A histidine near the end of the target chain marked one edge of the binding site, in a loop it shared with an arginine, a leucine and a proline. The rest of the site lay on neighboring loops and on strands bearing hydrophobic and charged side chains. The target was a lysozyme inhibitor from Betaproteobacteria, and the binder was a 124-residue nanobody. All structures and binding effects described here were computed, and none was tested experimentally.

Target sequence: MLRIATLLLLCSLPALGNELFIGTVSRHGTQLVLTRCDAAKNRYLLVDAEGSRQPVLPSLLNAGLDPQRPTYLALFAKYDARHGRDYLIVSAVKHLEQGRSCHLPD

Starting nanobody: QVKLEESGGGLVQAGGSLRLSCAASERTSSRGSSAWFRQAPGAEREFVAVILAYEGETYYADSVKGRFTISRDNAKVTVYLQMNNLKREDTAVYFCAVSTSYDVVSGRSGYAYWGQGTQVTVSS

Predicted starting complex, target first:
Amino acid sequence: MLRIATLLLLCSLPALGNELFIGTVSRHGTQLVLTRCDAAKNRYLLVDAEGSRQPVLPSLLNAGLDPQRPTYLALFAKYDARHGRDYLIVSAVKHLEQGRSCHLPD
Amino acid sequence: QVKLEESGGGLVQAGGSLRLSCAASERTSSRGSSAWFRQAPGAEREFVAVILAYEGETYYADSVKGRFTISRDNAKVTVYLQMNNLKREDTAVYFCAVSTSYDVVSGRSGYAYWGQGTQVTVSS
Repeated sequence: MLRIATLLLLCSLPALGNELFIGTVSRHGTQLVLTRCDAAKNRYLLVDAEGSRQPVLPSLLNAGLDPQRPTYLALFAKYDARHGRDYLIVSAVKHLEQGRSCHLPD
Repeated sequence: QVKLEESGGGLVQAGGSLRLSCAASERTSSRGSSAWFRQAPGAEREFVAVILAYEGETYYADSVKGRFTISRDNAKVTVYLQMNNLKREDTAVYFCAVSTSYDVVSGRSGYAYWGQGTQVTVSS
């Protein structure tokens, strides 16, 4: 019986955040990317928590996002940097609005 | 350069109300979003509420929605948190924070200025 791999799976669920992120969201195949509403325009890959029973991303993927218009998104998430990528582990969508941007000049 | 000062904390019985205030030292620094965070002993600082500078739009943590109201008096450069129907779980140090840009609401790292905090204690 291989005991080590099972124990590792049980030990490392991260605490999910209560931090608010606001940006514009775009779809790239099966990936969703949030671009922050600031001059730096940092980008985050959106994911659900691993093993979530109430995943958020399927409804976003099926929302019919229009690539020709900005889509405003406010969400609760925890930031996570891994594998050379910036992720947001989404716990809730607070607001979604097609045709709305949050970027100002400068 | 910008200093934030919270006031209005204290001891209150469960079900009661408090109003927190956050005064900023400079009007020009209020172009960013203003937020309240809280930290209970042994916990991480958590988001409570935000009012966006540009449009005045508000967002709340689910744990306080419907009980807390964030507002702003631009003439006094003051941000308020009205806390109603307080619960023991609301016991924490409350911090106000201001971002440097209206469109930078990206977790705690998006806020450049922080107050020293005010204690709220809810007794049952």

Residues are numbered sequentially along each chain, without an antibody numbering scheme. At the start, the nanobody's CDR3 loop made backbone hydrogen bonds to target Leu20 and Ile22, while CDR2 and the framework supplied packing and salt bridges. Each variant was built from the working design, the best so far, and compared with it.

## Position 57

Mutating Glu57 to Ile in CDR2 brought a large predicted loss. The glutamate had formed a salt bridge with target Arg100, and the variant had no reliable bound structure. Isoleucine cannot pair with a positive charge, which probably made it a poor neighbor for the arginine.

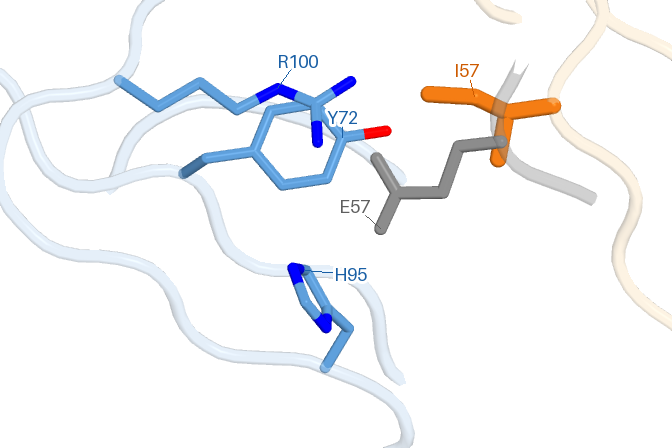
Glu57 to Ile near target Tyr72, His95 and Arg100, with the old side chain gray, the new one orange and target residues blue. Each close-up shows one of several predicted models, with close polar atoms joined by dashes; some don't hold up in repeat predictions, and the text doesn't count them.

## Position 52

With Leu52 to Val, also in CDR2, predicted affinity fell sharply. Leucine had rested against target Ile22, but the valine variant could not be placed with confidence. Valine is just as nonpolar but one carbon shorter, so reach may have mattered.

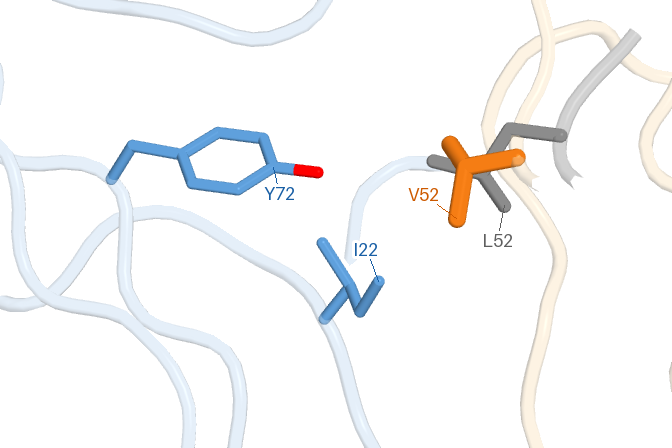
Leu52 to Val beside target Ile22 and Tyr72.

## Position 104

Val104 to Asn in CDR3 ranked higher and became the working design. Valine had only grazed target Arg36, Cys37 and Asp38, whereas asparagine packed against the last two. A small polar group plausibly suited this polar patch better.

Nearby, binder Asp103 gained packing on target Tyr72 and a hydrogen bond to the backbone of target His103. Binder Tyr102 shifted from target Leu104 to His103, and binder Tyr59 lost touch with target Ile22.

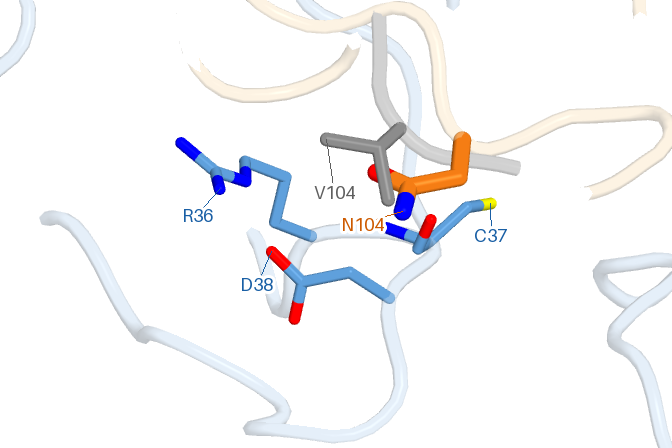
Val104 to Asn beside target Arg36, Cys37 and Asp38.

## An amide at position 103

Changing Asp103 to Asn in CDR3 was expected to hurt. Aspartate had packed against target Cys37, Tyr72 and His103 and hydrogen-bonded to the histidine's backbone. Asparagine merely brushed target Cys37, Cys102 and Leu104. Since the two side chains are nearly the same size, the carboxylate's charge or hydrogen bonding seemed to be what counted.

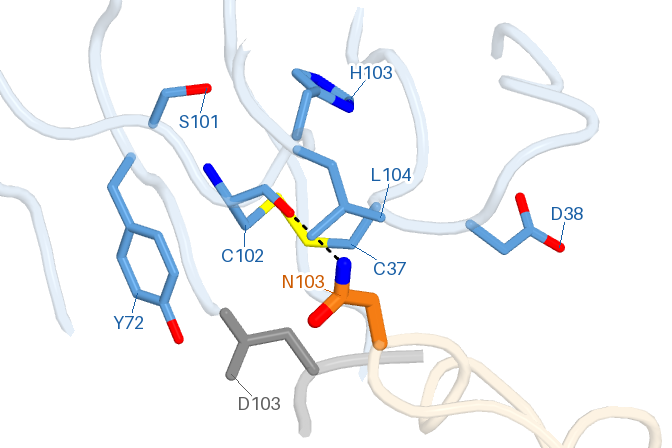
Asp103 to Asn among target Cys37, Tyr72, Cys102, His103 and Leu104.

## Leucine at position 103

Asp103 to Leu ranked lower. Leucine packed against target Cys37, His103 and Leu104, but the Tyr72 contact and the hydrogen bond disappeared, and binder Tyr102 left target His103. Hydrophobic packing apparently could not replace the carboxylate's polar interactions.

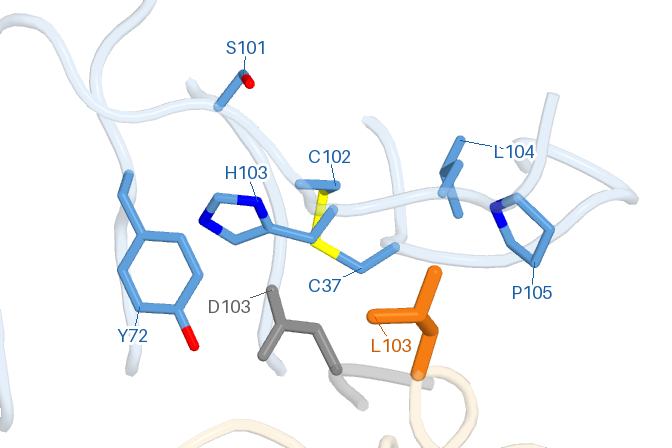
Asp103 to Leu among target Cys37, Tyr72, His103 and Leu104.

## Positions 59 and 104

Combining Tyr59 to Trp in CDR2 with Asn104 to Glu produced a large predicted loss. Tyrosine had lain against target Leu20, Ala74, Lys94 and His95, and asparagine against Cys37 and Asp38. No dependable complex emerged. Tryptophan may have crowded its site, or glutamate may have fitted poorly beside Asp38, but their effects could not be separated.

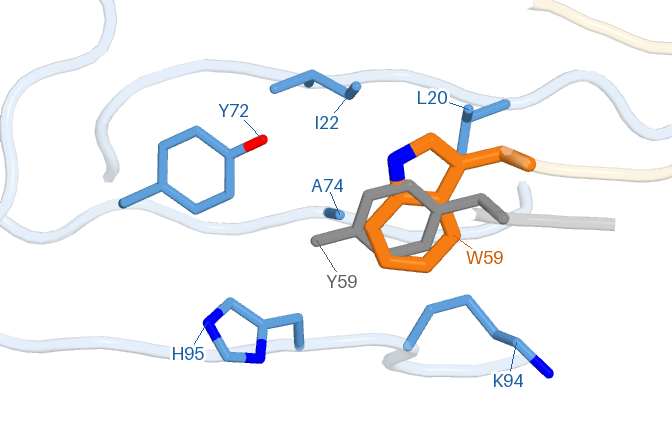
Tyr59 to Trp near target Leu20, Ala74, Lys94 and His95.

## Position 107

Gly107 to Ala in CDR3 ranked far lower. Glycine had shared a backbone hydrogen bond with target Leu20, and with alanine the binding pose became uncertain. Alanine can make the same bond in principle, so its methyl group may have lacked room or disfavored the required backbone shape.

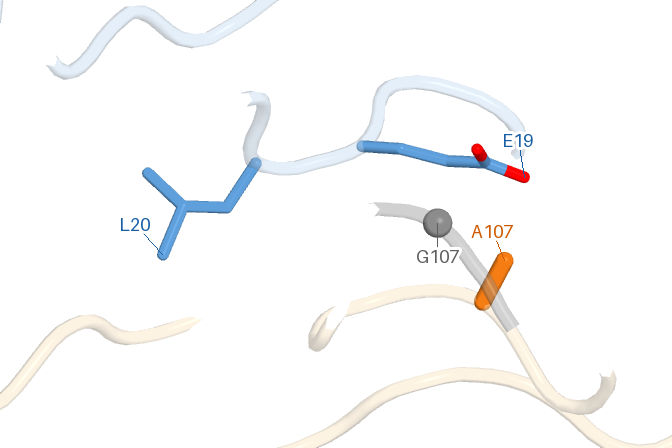
Gly107 to Ala beside target Glu19 and Leu20.

## Arginine at position 59

Predicted affinity dropped steeply for Tyr59 to Arg. The ring's packing on target Leu20, Ala74, Lys94 and His95 gave way to an uncertain pose. A flexible, positive side chain was probably a poor match for a partly hydrophobic surface that already held a lysine.

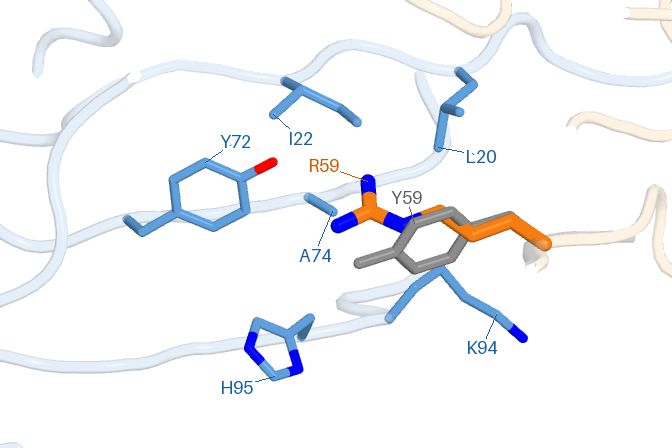
Tyr59 to Arg, laid onto the earlier design's pose, near target Leu20, Ala74, Lys94 and His95.

## Position 106

Ser106 to Arg in CDR3 was expected to hurt badly. Serine had nestled against target Phe21 and Arg36 and hydrogen-bonded to the backbone of Ile22. The variant lacked a credible bound structure, perhaps because arginine was too large and brought positive charge toward Arg36.

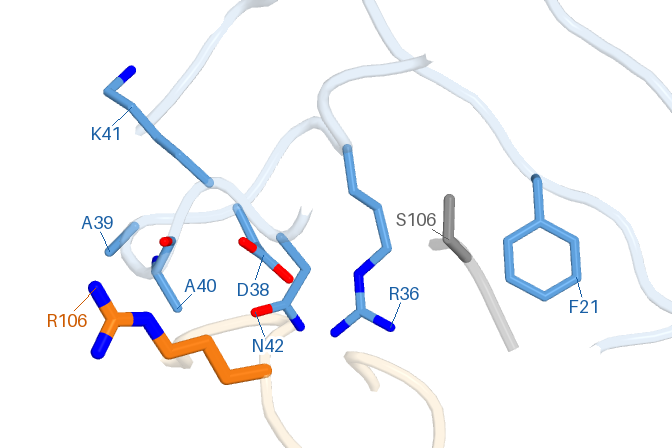
Ser106 to Arg, laid onto the earlier design's pose, near target Phe21, Arg36 and Asp38.

## Serine at position 59

Tyr59 to Ser gave a large predicted loss, with no trustworthy pose. Serine offered a hydroxyl but no ring to span target Leu20, Ala74, Lys94 and His95. Together with the arginine result, this suggested that the patch favored tyrosine's flat shape.

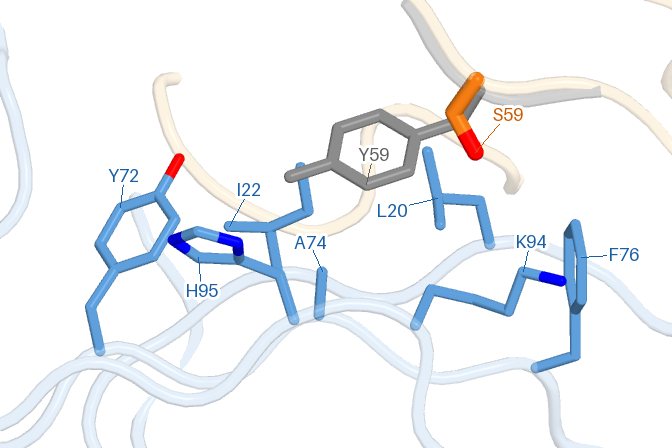
Tyr59 to Ser, laid onto the earlier design's pose, near target Leu20, Ala74, Lys94 and His95.

## Position 110

Gly110 to Ala in CDR3 brought a predicted gain and joined Asn104 in the working design. Neither glycine nor alanine touched the target consistently, so direct contact did not explain the result. Elsewhere, Arg31 in CDR1 reached target Pro105, binder Tyr59 regained target Ile22, and binder Tyr102 regained target Leu104. Alanine restricts backbone motion and may have steadied the loop.

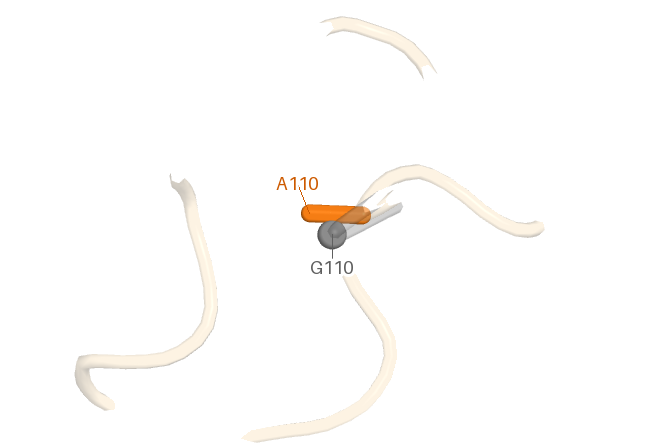
Gly110 to Ala, with no target residue close enough to be drawn.

## Position 103 with Ala110 present

In this new background, Asp103 to Asn ranked far lower. Besides its packing, aspartate now hydrogen-bonded to target Tyr72 and, through both side chain and backbone, to the backbone of target His103. Asparagine kept only the packing on Cys37. Binder Arg31 and Ser101 lost target Pro105, and binder Tyr54 lost target His103.

Binder Glu55 gained a salt bridge to target Arg100, and binder Asn104 gained contacts with target Arg36 and Asp38, but these did not compensate. The penalty may have grown because more now depended on the aspartate.

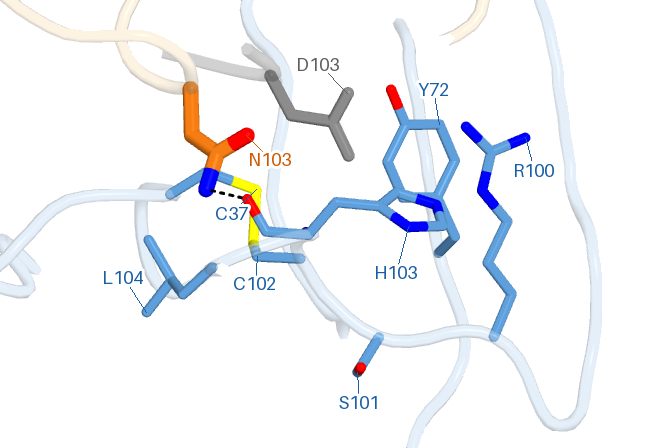
Asp103 to Asn in the Ala110 background, near target Cys37, Tyr72 and His103.

## Serine at position 103

Predicted affinity fell a long way with Asp103 to Ser. Serine hydrogen-bonded to the backbones of target Cys37 and His103, but lacked aspartate's packing and its bond to Tyr72. Although binder Asn104 reached target Arg36, binder Arg31 lost target Pro105 and binder Tyr102 lost target His103 and Leu104. Hydrogen bonding alone seemed insufficient without the carboxylate's reach and charge.

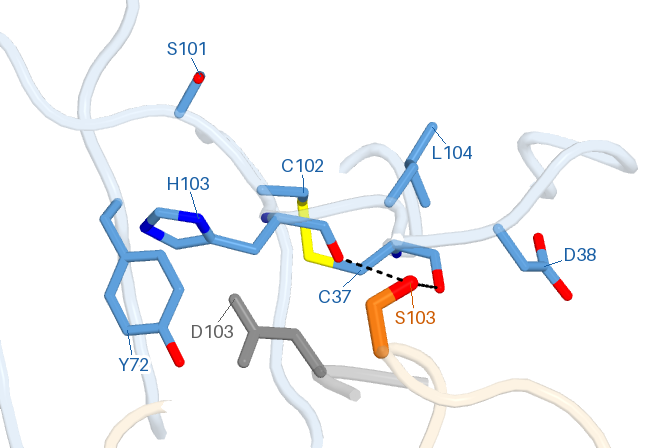
Asp103 to Ser among target Cys37, Tyr72 and His103.

## Positions 55 and 104

Glu55 to Asp in CDR2, together with Asn104 to Asp, was expected to help, and both mutations were carried forward. Glu55 had no lasting target contact in the working design, whereas the shorter aspartate formed a salt bridge with target Arg100. Binder Asp104 kept the packing on target Cys37 and Asp38, though it placed a negative charge near the latter. Binder Asp103 added a hydrogen bond to target His103.

The salt bridge offered a plausible explanation, but neither mutation was tried alone, so neither could be credited.

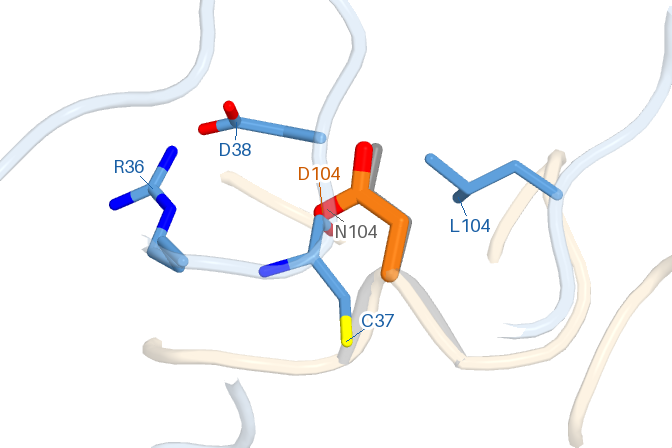
Asn104 to Asp beside target Arg36, Cys37 and Asp38.

## Leucine at position 54

Tyr54 to Leu in CDR2 led to a large predicted loss. Tyrosine had packed against target His103, while leucine found no stable contact. Binder Ser101 and Tyr102 also lost target Pro105. The aromatic ring may have helped hold this whole target loop against the nanobody.

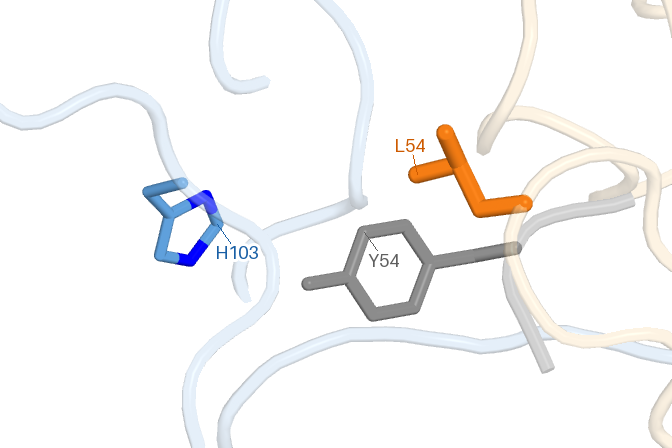
Tyr54 to Leu near target His103.

## Arginine at position 54

Tyr54 to Arg ranked far lower. Arginine traded the packing on target His103 for a hydrogen bond to the backbone of target Ser101. Binder Arg31 left target Pro105, and binder Tyr102 left target His103 and Leu104. As with leucine, losing the ring against the histidine appeared to loosen neighboring contacts.

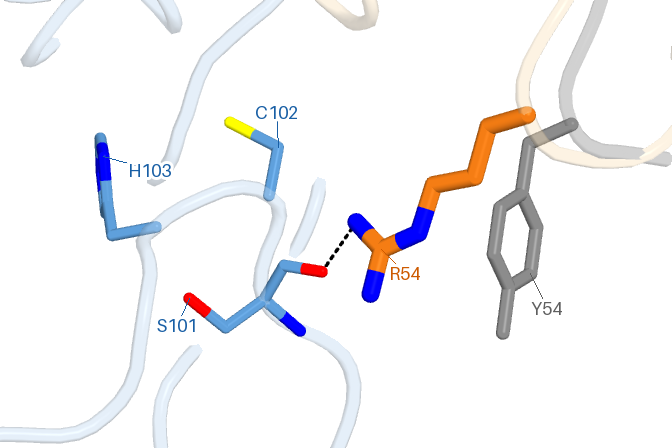
Tyr54 to Arg near target Ser101, Cys102 and His103.

## Positions 101 and 102

Pairing Ser101 to Asn with Tyr102 to Leu in CDR3 sharply lowered predicted affinity. Serine had packed on target Pro105, which asparagine only skimmed. Tyrosine had covered target His103, Leu104 and Pro105, while leucine reached only the histidine. Reduced coverage of the loop was a likely cause, though each mutation's share remained unknown.

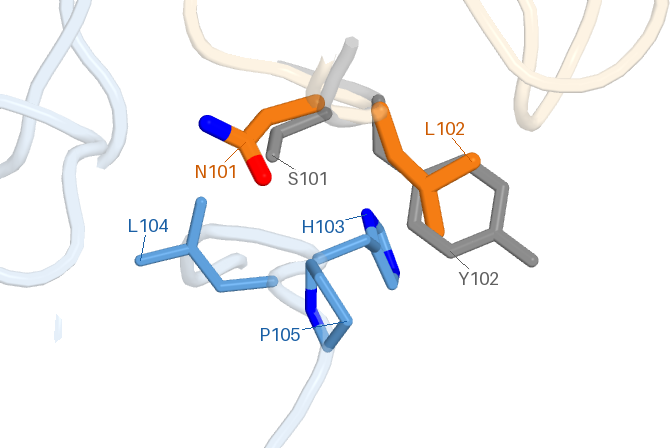
Ser101 to Asn and Tyr102 to Leu beside target His103, Leu104 and Pro105.

## Position 105

Val105 to Trp in CDR3 was predicted to hurt severely. Valine had packed against target Ile22, and the variant yielded no convincing complex. The bulky indole probably did not fit where CDR3 ran close along the target strand.

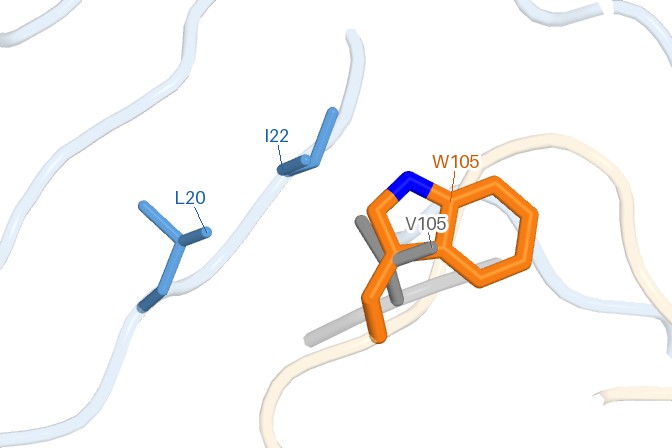
Val105 to Trp beside target Leu20 and Ile22.

## Position 102

Tyr102 to Ser produced a predicted loss. In place of the ring's packing on target His103, Leu104 and Pro105, serine barely reached the histidine. Binder Ser109 gained a hydrogen bond to target Arg36, but binder Arg31 lost target Pro105 and binder Asp103 lost one hydrogen bond to target His103. Serine was presumably too small to cover the loop.

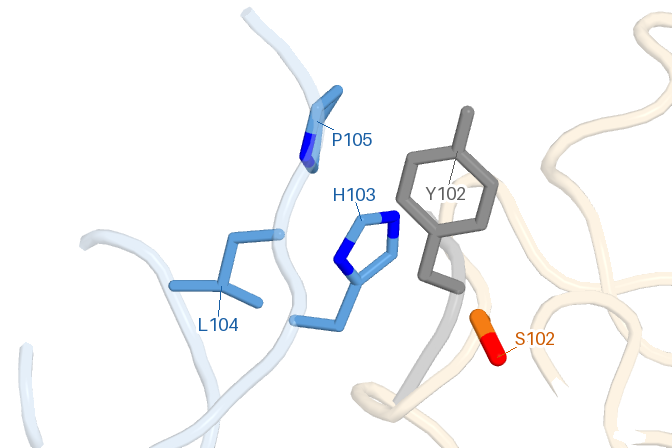
Tyr102 to Ser beside target His103, Leu104 and Pro105.

## The resulting design

The best design carried Glu55 to Asp, Val104 to Asp (by way of Asn) and Gly110 to Ala. It ranked far higher than the starting nanobody, and its interface was modeled with confidence.

Final nanobody: QVKLEESGGGLVQAGGSLRLSCAASERTSSRGSSAWFRQAPGAEREFVAVILAYDGETYYADSVKGRFTISRDNAKVTVYLQMNNLKREDTAVYFCAVSTSYDDVSGRSAYAYWGQGTQVTVSS

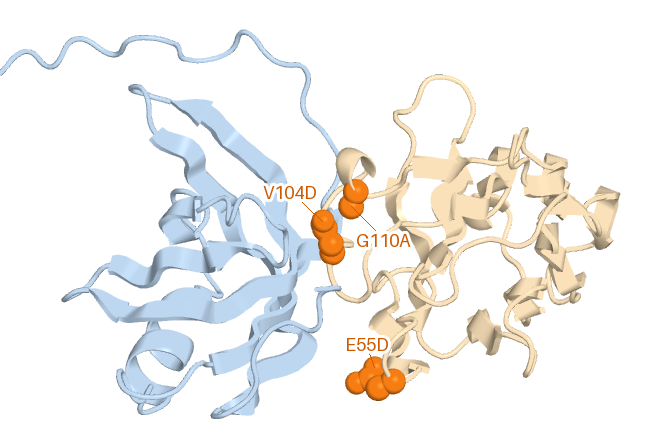
The whole final complex, with the target pale blue, the binder pale orange and side chains that differ from the start as orange spheres.

## What this target wants

Around the target's His103 loop, the predictions favored aspartate at binder position 103 for its hydrogen bonds, with tyrosines at 54 and 102 for packing. Target Arg100 was best met by acidic side chains at binder positions 55 and 57. A short polar residue suited position 104, and alanine was preferred to glycine at 110 despite making no steady contact.

Along the target's strands, the models favored binder Tyr59 across the Leu20 and Ala74 patch, Leu52 and Val105 against Ile22, and small Ser106 and Gly107 where CDR3 bonded to the target backbone. Binder Phe47 on target Leu20 and Phe76, and salt bridges from binder Asp62 to target Lys94 and binder Arg108 to target Glu19, also supported the modeled interface but were never varied.

The predictions argued against adding bulk at binder positions 105 to 107, shortening Leu52, removing the rings at 54, 59 or 102, and neutralizing Glu57 or Asp103.